# Mutations in a nanobody directed at a GGDEF domain-containing protein

The target was a GGDEF domain-containing protein from Gammaproteobacteria.

Target sequence: ILVPLNQHLIQDKLTGAFNRHKWDEQIEMQLGLAQRGGYSFGLIVLDVDYFKQVNDQFGHQVGDQLLQQLVKQLQQRIRATDTLFRLGGEEFAILLPMQDIDTTYTLAETLRAQMEALQLDGLPAFTISLGVTCYQPMDNETAIFRRADMALYRAKAQGRNCVVQQLVEE

Starting nanobody, numbered sequentially: QVQLQESGGGLVQAGGSLRLSCAASAAVSSIDYVGWYRQAPGKERAAAAAAFRDGSTSAADSVKGRFTISRDNAKNTVYLQMNSLKPEDTAVYYCAAELEVGDYRLYWGQGTQVTVSS

In silico complex, binder last:
Amino acid sequence: ILVPLNQHLIQDKLTGAFNRHKWDEQIEMQLGLAQRGGYSFGLIVLDVDYFKQVNDQFGHQVGDQLLQQLVKQLQQRIRATDTLFRLGGEEFAILLPMQDIDTTYTLAETLRAQMEALQLDGLPAFTISLGVTCYQPMDNETAIFRRADMALYRAKAQGRNCVVQQLVEE
Amino acid sequence: QVQLQESGGGLVQAGGSLRLSCAASAAVSSIDYVGWYRQAPGKERAAAAAAFRDGSTSAADSVKGRFTISRDNAKNTVYLQMNSLKPEDTAVYYCAAELEVGDYRLYWGQGTQVTVSS
Repeated sequence: ILVPLNQHLIQDKLTGAFNRHKWDEQIEMQLGLAQRGGYSFGLIVLDVDYFKQVNDQFGHQVGDQLLQQLVKQLQQRIRATDTLFRLGGEEFAILLPMQDIDTTYTLAETLRAQMEALQLDGLPAFTISLGVTCYQPMDNETAIFRRADMALYRAKAQGRNCVVQQLVEE
Repeated sequence: QVQLQESGGGLVQAGGSLRLSCAASAAVSSIDYVGWYRQAPGKERAAAAAAFRDGSTSAADSVKGRFTISRDNAKNTVYLQMNSLKPEDTAVYYCAAELEVGDYRLYWGQGTQVTVSS
């Protein structure tokens, strides 16, 4: 059975999350809607804590299985209208159409708690750190992503396994 | 719609214990996510502990080993057992519940004050 070619263009083969090309399309759409006023959206950026150590200690096959399980759990928790992207090796983003910061933070904390509580045969325990923000007036893609990424950096600096929100850039 | 009501807060000396209760109008066994959040003076509300329908739980690093969340399905109640309390645990504690996965509407309680004196 052949997989449609367009799925390979927009999805990560390992995890099934959307890829960077789909991210470019979706963030442009969300910014366009928000710039008209009366609309907002949330952004979560997250990393798997100590992922290099998982690969080093357990091998890349276990690291790959961890990423597959992470995406499975995240997709089960988000709405059909939300989108999940793999932007790097262990770096992911979630776009939440029409959501404010409180809802975005709450989802991120639910995801953090779920990953911390997860116990699966054959996988080591792991946690995630998350940075959250929402659309602010005058945002472009670079500004909103940098703000979420700065929040993620702060989550890691605070000891990992936590959610940091940031609505005001540097 | 779900209504939640917290009880069990109060004043306690450092090192002491309290047990918070959250009574739910919906069956606790059917609630997918229940979290305890706290808001200290001048700070943002933050998660402290969470319980999921499959019985798994999670806690913030600042309270791990000291706080335990549990469910009593017969009483339709979720508990937060707080041991070895510190002055930094002083906050208003809220319970919140999500009935269905993907429903971002959390139903919040009114909050109960916990004050830990030195």

All structures and binding effects described here were predicted by computation, not measured.

## p.Gly102Glu

The first mutant put an acidic side chain at Gly102 in the binder's CDR3. The starting design, its parent, had no reliable pose, so the glycine had no assignable partners. The binder bearing p.Gly102Glu was predicted to underperform the parent. Its placement was also uncertain, leaving the decline unexplained.

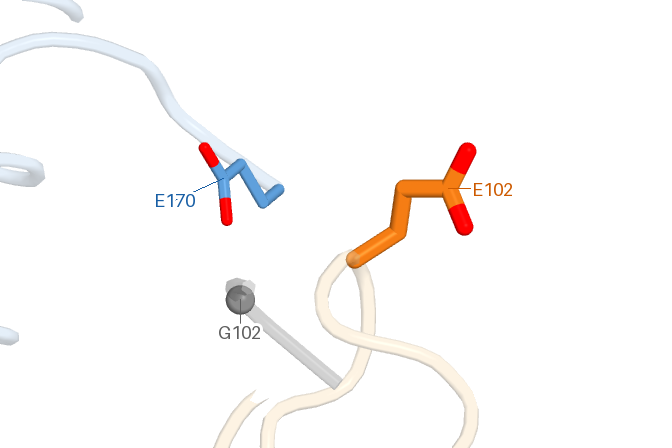
p.Gly102Glu near target Glu170, with the parent laid onto the mutant's pose (old side chain gray, new orange, target residues blue). Throughout, dashed lines are the polar contacts of just the one model drawn; some don't hold up in repeat predictions, and the text doesn't count them.

## p.Asp32Tyr + p.Tyr104Phe

Binder Asp32 in CDR1 became aromatic, and Tyr104 in CDR3 lost its hydroxyl; neither had defined contacts. Computed binding weakened relative to the parent. No dependable pose emerged, and this mutant alone could not separate the two effects.

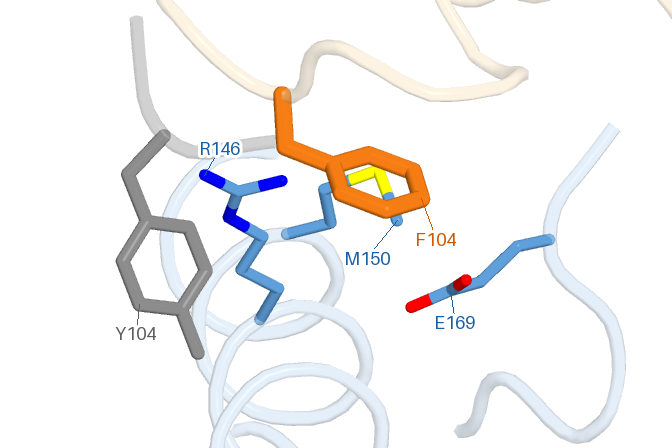
p.Tyr104Phe with target Arg146, Met150 and Glu169, the parent laid onto the mutant's pose.

## p.Ser58Asn

Binder Ser58 in CDR2, likewise without known partners, was replaced by a larger amide. Predicted affinity went down. The binding geometry remained unresolved and offered no explanation, and the starting design stayed the parent.

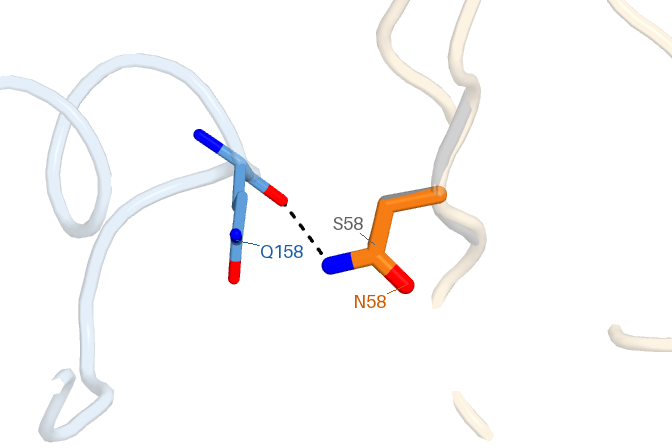
p.Ser58Asn with target Gln158, the parent laid onto the mutant's pose.

## p.Asp32Tyr

Binder Asp32, still without defined contacts, was next changed to tyrosine alone. This binder was predicted to outperform the parent and replaced it. A credible pose appeared, in which Tyr32 lay against target Arg77 and hydrogen-bonded to target Gln114.

Tyrosine probably suited these two helical residues because it offers both a flat face for arginine and a hydroxyl for an amide. The contrast with the earlier double mutant also implicated p.Tyr104Phe in that loss.

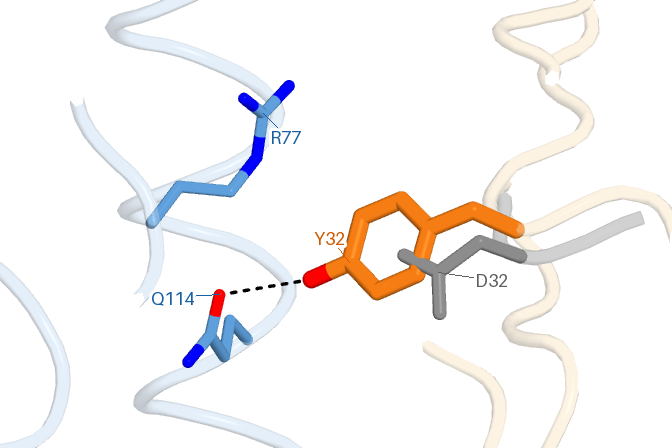
p.Asp32Tyr with target Arg77 and Gln114.

## p.Ala59Val

Binder Ala59 in CDR2, which only grazed target Arg112 and Glu116, became valine. Modelled binding weakened greatly relative to the parent, and the pose became uncertain. Such marginal contacts did not explain the loss, although a branched side chain may have disturbed the neighbouring binder structure.

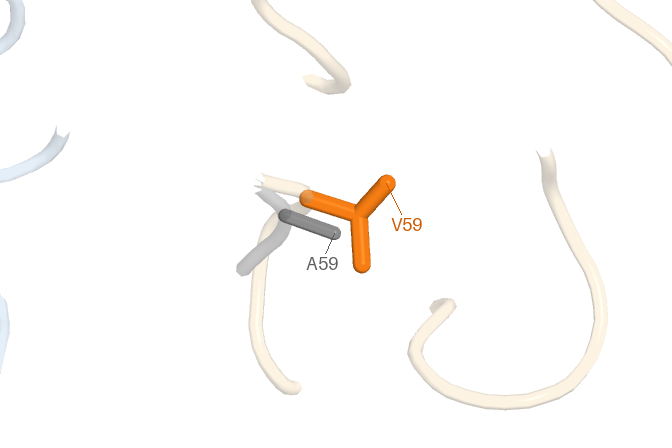
p.Ala59Val, with no target residue close enough to be drawn.

## p.Thr57Val + p.Glu98Gln

Binder Thr57 in CDR2, which brushed target Ala117, became valine. Glu98 in CDR3, which formed a salt bridge with target Arg77, became glutamine. Predicted affinity rose sharply, and both mutations were carried forward.

Val57 still only brushed Ala117, while Gln98 lacked the salt bridge and lightly touched target Thr110. Binder Tyr32 gained a hydrogen bond to Arg77, and binder Ser56 settled against Ala117. Binder Glu44 lost its packing with target Gln165, binder Ser58 its hydrogen bond to target Glu116, and binder Asp103 its backbone hydrogen bond to target Arg79.

These exchanges did not readily explain so large a gain, and neither mutation could be credited alone. The salt bridge was evidently dispensable, perhaps because stripping water from a charge can cost as much as pairing it returns.

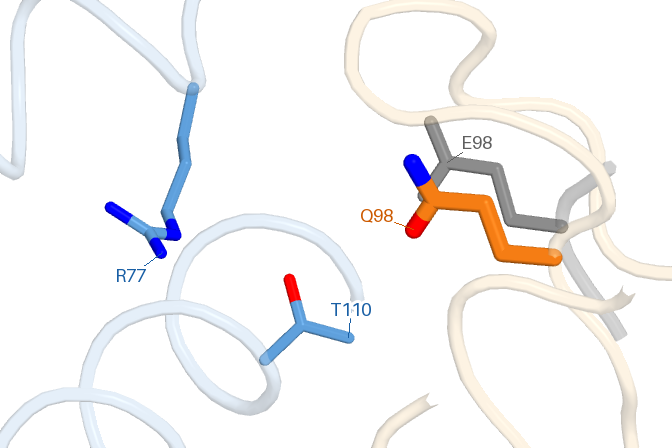
p.Glu98Gln with target Arg77 and Thr110.

## p.Ser58Lys + p.Tyr104Phe

Binder Ser58, resting against target Ala113 and Glu116, became lysine, and binder Tyr104 became phenylalanine. The tyrosine had packed among target Ile78, Arg79, Asp82, Thr103 and Leu107, hydrogen-bonding to Asp82 and the Arg79 backbone.

The binder bearing both mutations was predicted to fall far short of the parent and could not be placed reliably. Lysine may have crowded the helix, and phenylalanine could not supply side-chain hydrogen bonds; either or both could have been responsible.

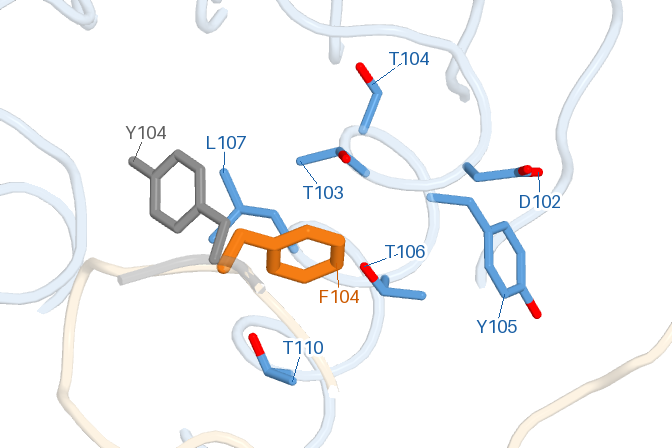
p.Tyr104Phe laid onto the parent's pose, with target Asp102, Thr103, Thr104, Tyr105, Thr106, Leu107 and Thr110.

## p.Tyr32Asp + p.Ser56Arg

Binder Tyr32, hydrogen-bonded to target Arg77 and Gln114, reverted to aspartate. Binder Ser56 in CDR2, lying against target Ala117, became arginine. Computed binding weakened relative to the parent, which was retained.

Asp32 formed a salt bridge with Arg77, and Arg56 kept the Ala117 contact. Arg77 also gained packing from binder Phe52 and a hydrogen bond from binder Gln98. These additions may not have repaid the loss of the ring and its link to Gln114, though Arg56 could have contributed.

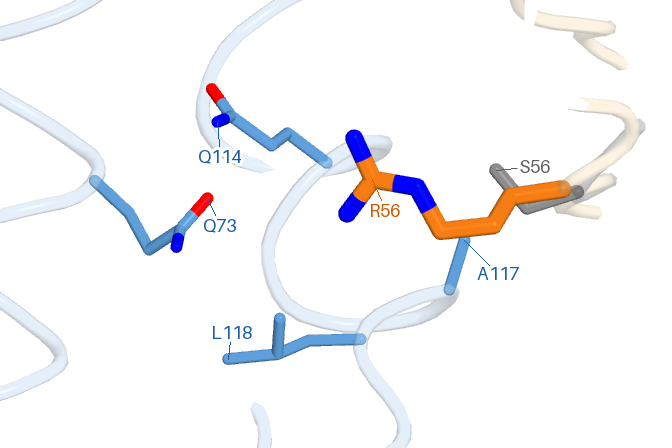
p.Ser56Arg with target Gln73, Gln114, Ala117 and Leu118.

## p.Val101Gln

Binder Val101 in CDR3, which leaned on target Arg77, became glutamine. Predicted affinity went up, and this mutant became the parent.

Gln101 preserved the packing and added a hydrogen bond to the backbone of target Gln76, a plausible benefit of its longer reach and polar tip. Binder Phe52 and Tyr104 gained contacts with target Thr110 and Thr106, respectively. Meanwhile, binder Tyr32 lost its hydrogen bond to Arg77, and binder Ser56 and Tyr104 eased away from target Ala117 and Ile78, respectively.

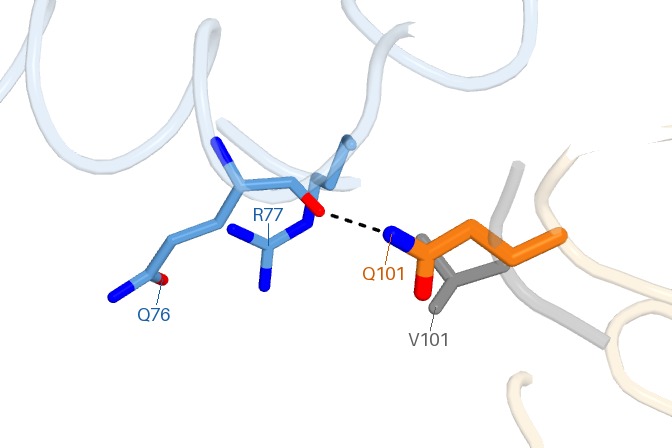
p.Val101Gln with target Gln76 and Arg77.

## p.Ser56Tyr

Binder Ser56, now just skimming target Ala117, became tyrosine. This binder was predicted to underperform the parent by a wide margin and had no trustworthy pose. The ring may have been too bulky, since a light contact need not mean there is room to fill.

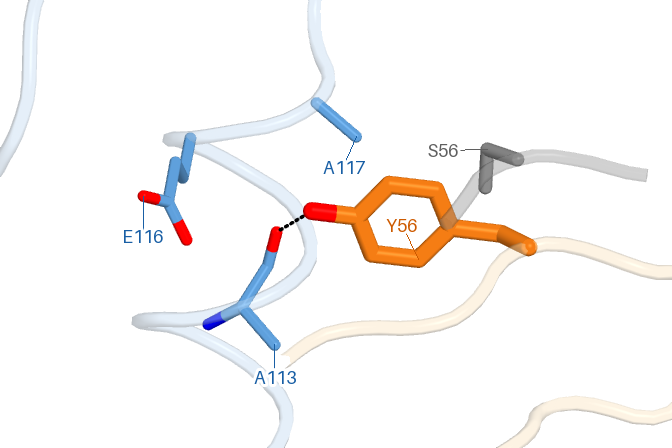
p.Ser56Tyr with target Ala113, Glu116 and Ala117.

## p.Tyr32Asp

Binder Tyr32, hydrogen-bonded to target Gln114, reverted to aspartate on its own. Modelled binding weakened greatly relative to the parent.

Asp32 again paired with target Arg77, against which binder Phe52 also packed. However, the Gln114 bond disappeared, as did the bond from binder Gln101 to target Gln76 and the packing of binder Tyr104 against target Thr106. Tyrosine seemed to support a wider arrangement of contacts that charge pairing could not maintain.

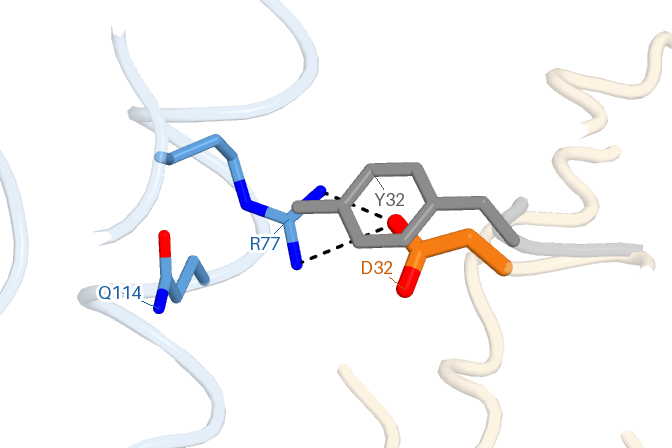
p.Tyr32Asp with target Arg77 and Gln114.

## p.Tyr33Phe + p.Gln101Pro

Binder Tyr33 in CDR1, resting on target Thr110, became phenylalanine. Binder Gln101, which engaged target Arg77 and the Gln76 backbone, became proline. Predicted affinity dropped steeply, and no reliable pose remained. Proline removed the amide and may have constrained CDR3, but its effect could not be separated from that of Phe33.

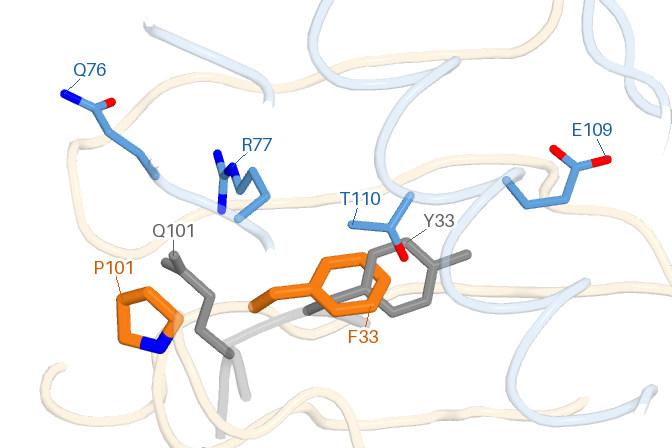
p.Tyr33Phe + p.Gln101Pro with target Gln76, Arg77, Glu109 and Thr110.

## p.Ser58Leu

Leucine replaced binder Ser58, which in this parent hydrogen-bonded to target Arg112 and Glu116 and sat against Ala113. The binder bearing p.Ser58Leu was predicted to fare far worse than the parent, and its placement became uncertain. Leucine added bulk and removed the hydroxyl. Because the asparagine and lysine mutants had also lost ground, small size probably mattered alongside polarity.

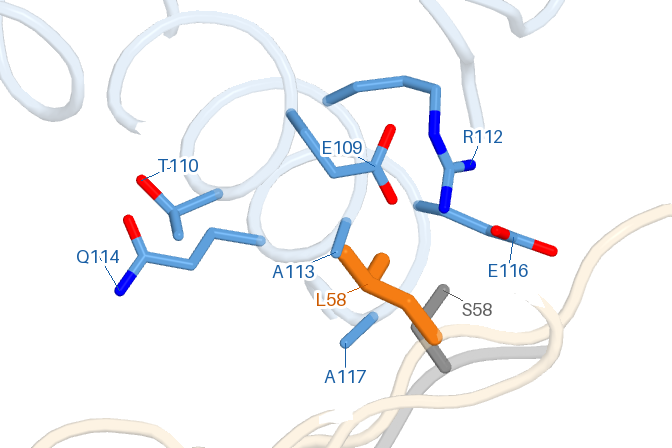
p.Ser58Leu laid onto the parent's pose, with target Glu109, Thr110, Arg112, Ala113, Gln114, Glu116 and Ala117.

## p.Tyr33Phe + p.Gln101Val

Binder Tyr33, against target Thr110, again became phenylalanine, while binder Gln101, contacting target Gln76 and Arg77, reverted to valine. Computed binding weakened greatly relative to the parent, leaving no dependable pose.

This mutant differed from the previous, well-placed parent only by Phe33, which pointed to a role for the Tyr33 hydroxyl. The packing against Thr110 did not reveal what that role was.

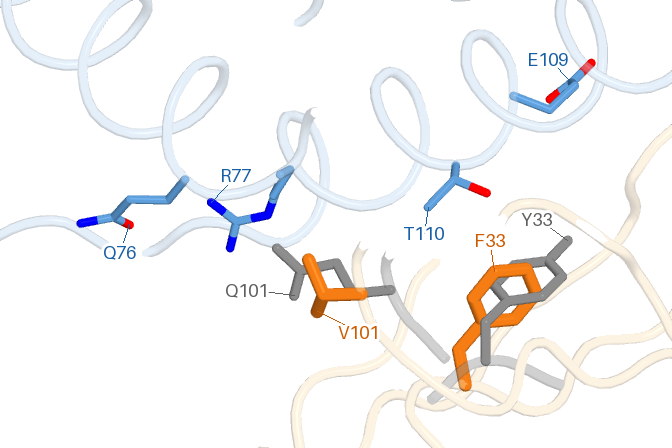
p.Tyr33Phe + p.Gln101Val with target Gln76, Arg77, Glu109 and Thr110.

## p.Tyr104Ser

Serine replaced binder Tyr104, which nestled among target Arg79, Leu96, Gln99, Thr103, Thr106 and Leu107. The tyrosine hydrogen-bonded to target Asp82 and the Arg79 backbone, and through its own backbone to Thr106. Predicted affinity fell sharply, and the pose was no longer credible. Serine retained a hydroxyl but was presumably too short to fill the site or reach the same partners.

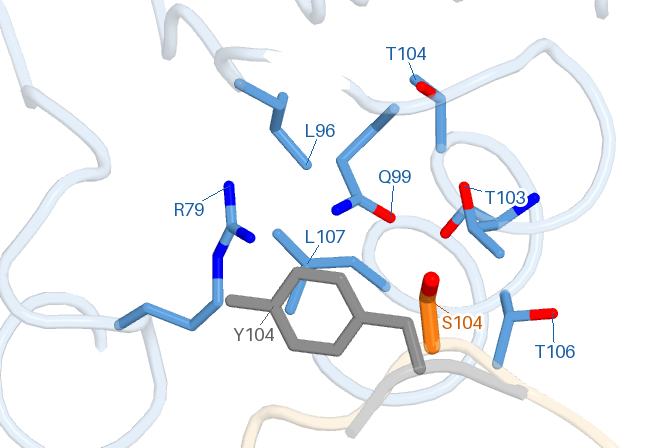
p.Tyr104Ser laid onto the parent's pose, with target Arg79, Leu96, Gln99, Thr103, Thr104, Thr106 and Leu107.

## The resulting design

The best design carried p.Asp32Tyr + p.Thr57Val + p.Glu98Gln + p.Val101Gln. Its predicted binding was far better than that of the starting nanobody, and its interface was modelled with confidence.

Final sequence: QVQLQESGGGLVQAGGSLRLSCAASAAVSSIYYVGWYRQAPGKERAAAAAAFRDGSVSAADSVKGRFTISRDNAKNTVYLQMNSLKPEDTAVYYCAAQLEQGDYRLYWGQGTQVTVSS

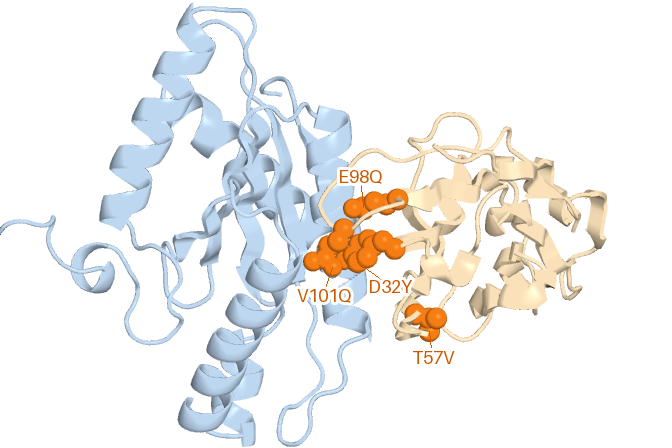
The final complex, with the target pale blue, the binder pale orange and side chains that differ from the start as orange spheres.

## What the target wanted from a binder

The predictions favored side chains that combined packing with hydrogen bonding. In the binder, these were Tyr104 between the target's Arg79–Asp82 loop and the neighbouring helix, Tyr32 at target Gln114, Gln101 at target Gln76 and Arg77, and a small Ser58 beside target Arg112, Ala113 and Glu116. They also favored keeping binder Tyr33 and adopting Val57 and Gln98, which were tested only together.

Binder Ala47, Phe52 and Leu106 added packing along the target helix. Binder Lys64 paired with target Glu116, and binder Asp61 hydrogen-bonded to target Asn161 despite lying near that glutamate's like charge. None of these positions was varied.

The predictions argued against enlarging binder positions 56, 58 and 59, removing the hydroxyl at 33 or 104, shortening the side chain at 104, or trading Tyr32 for a salt bridge to target Arg77.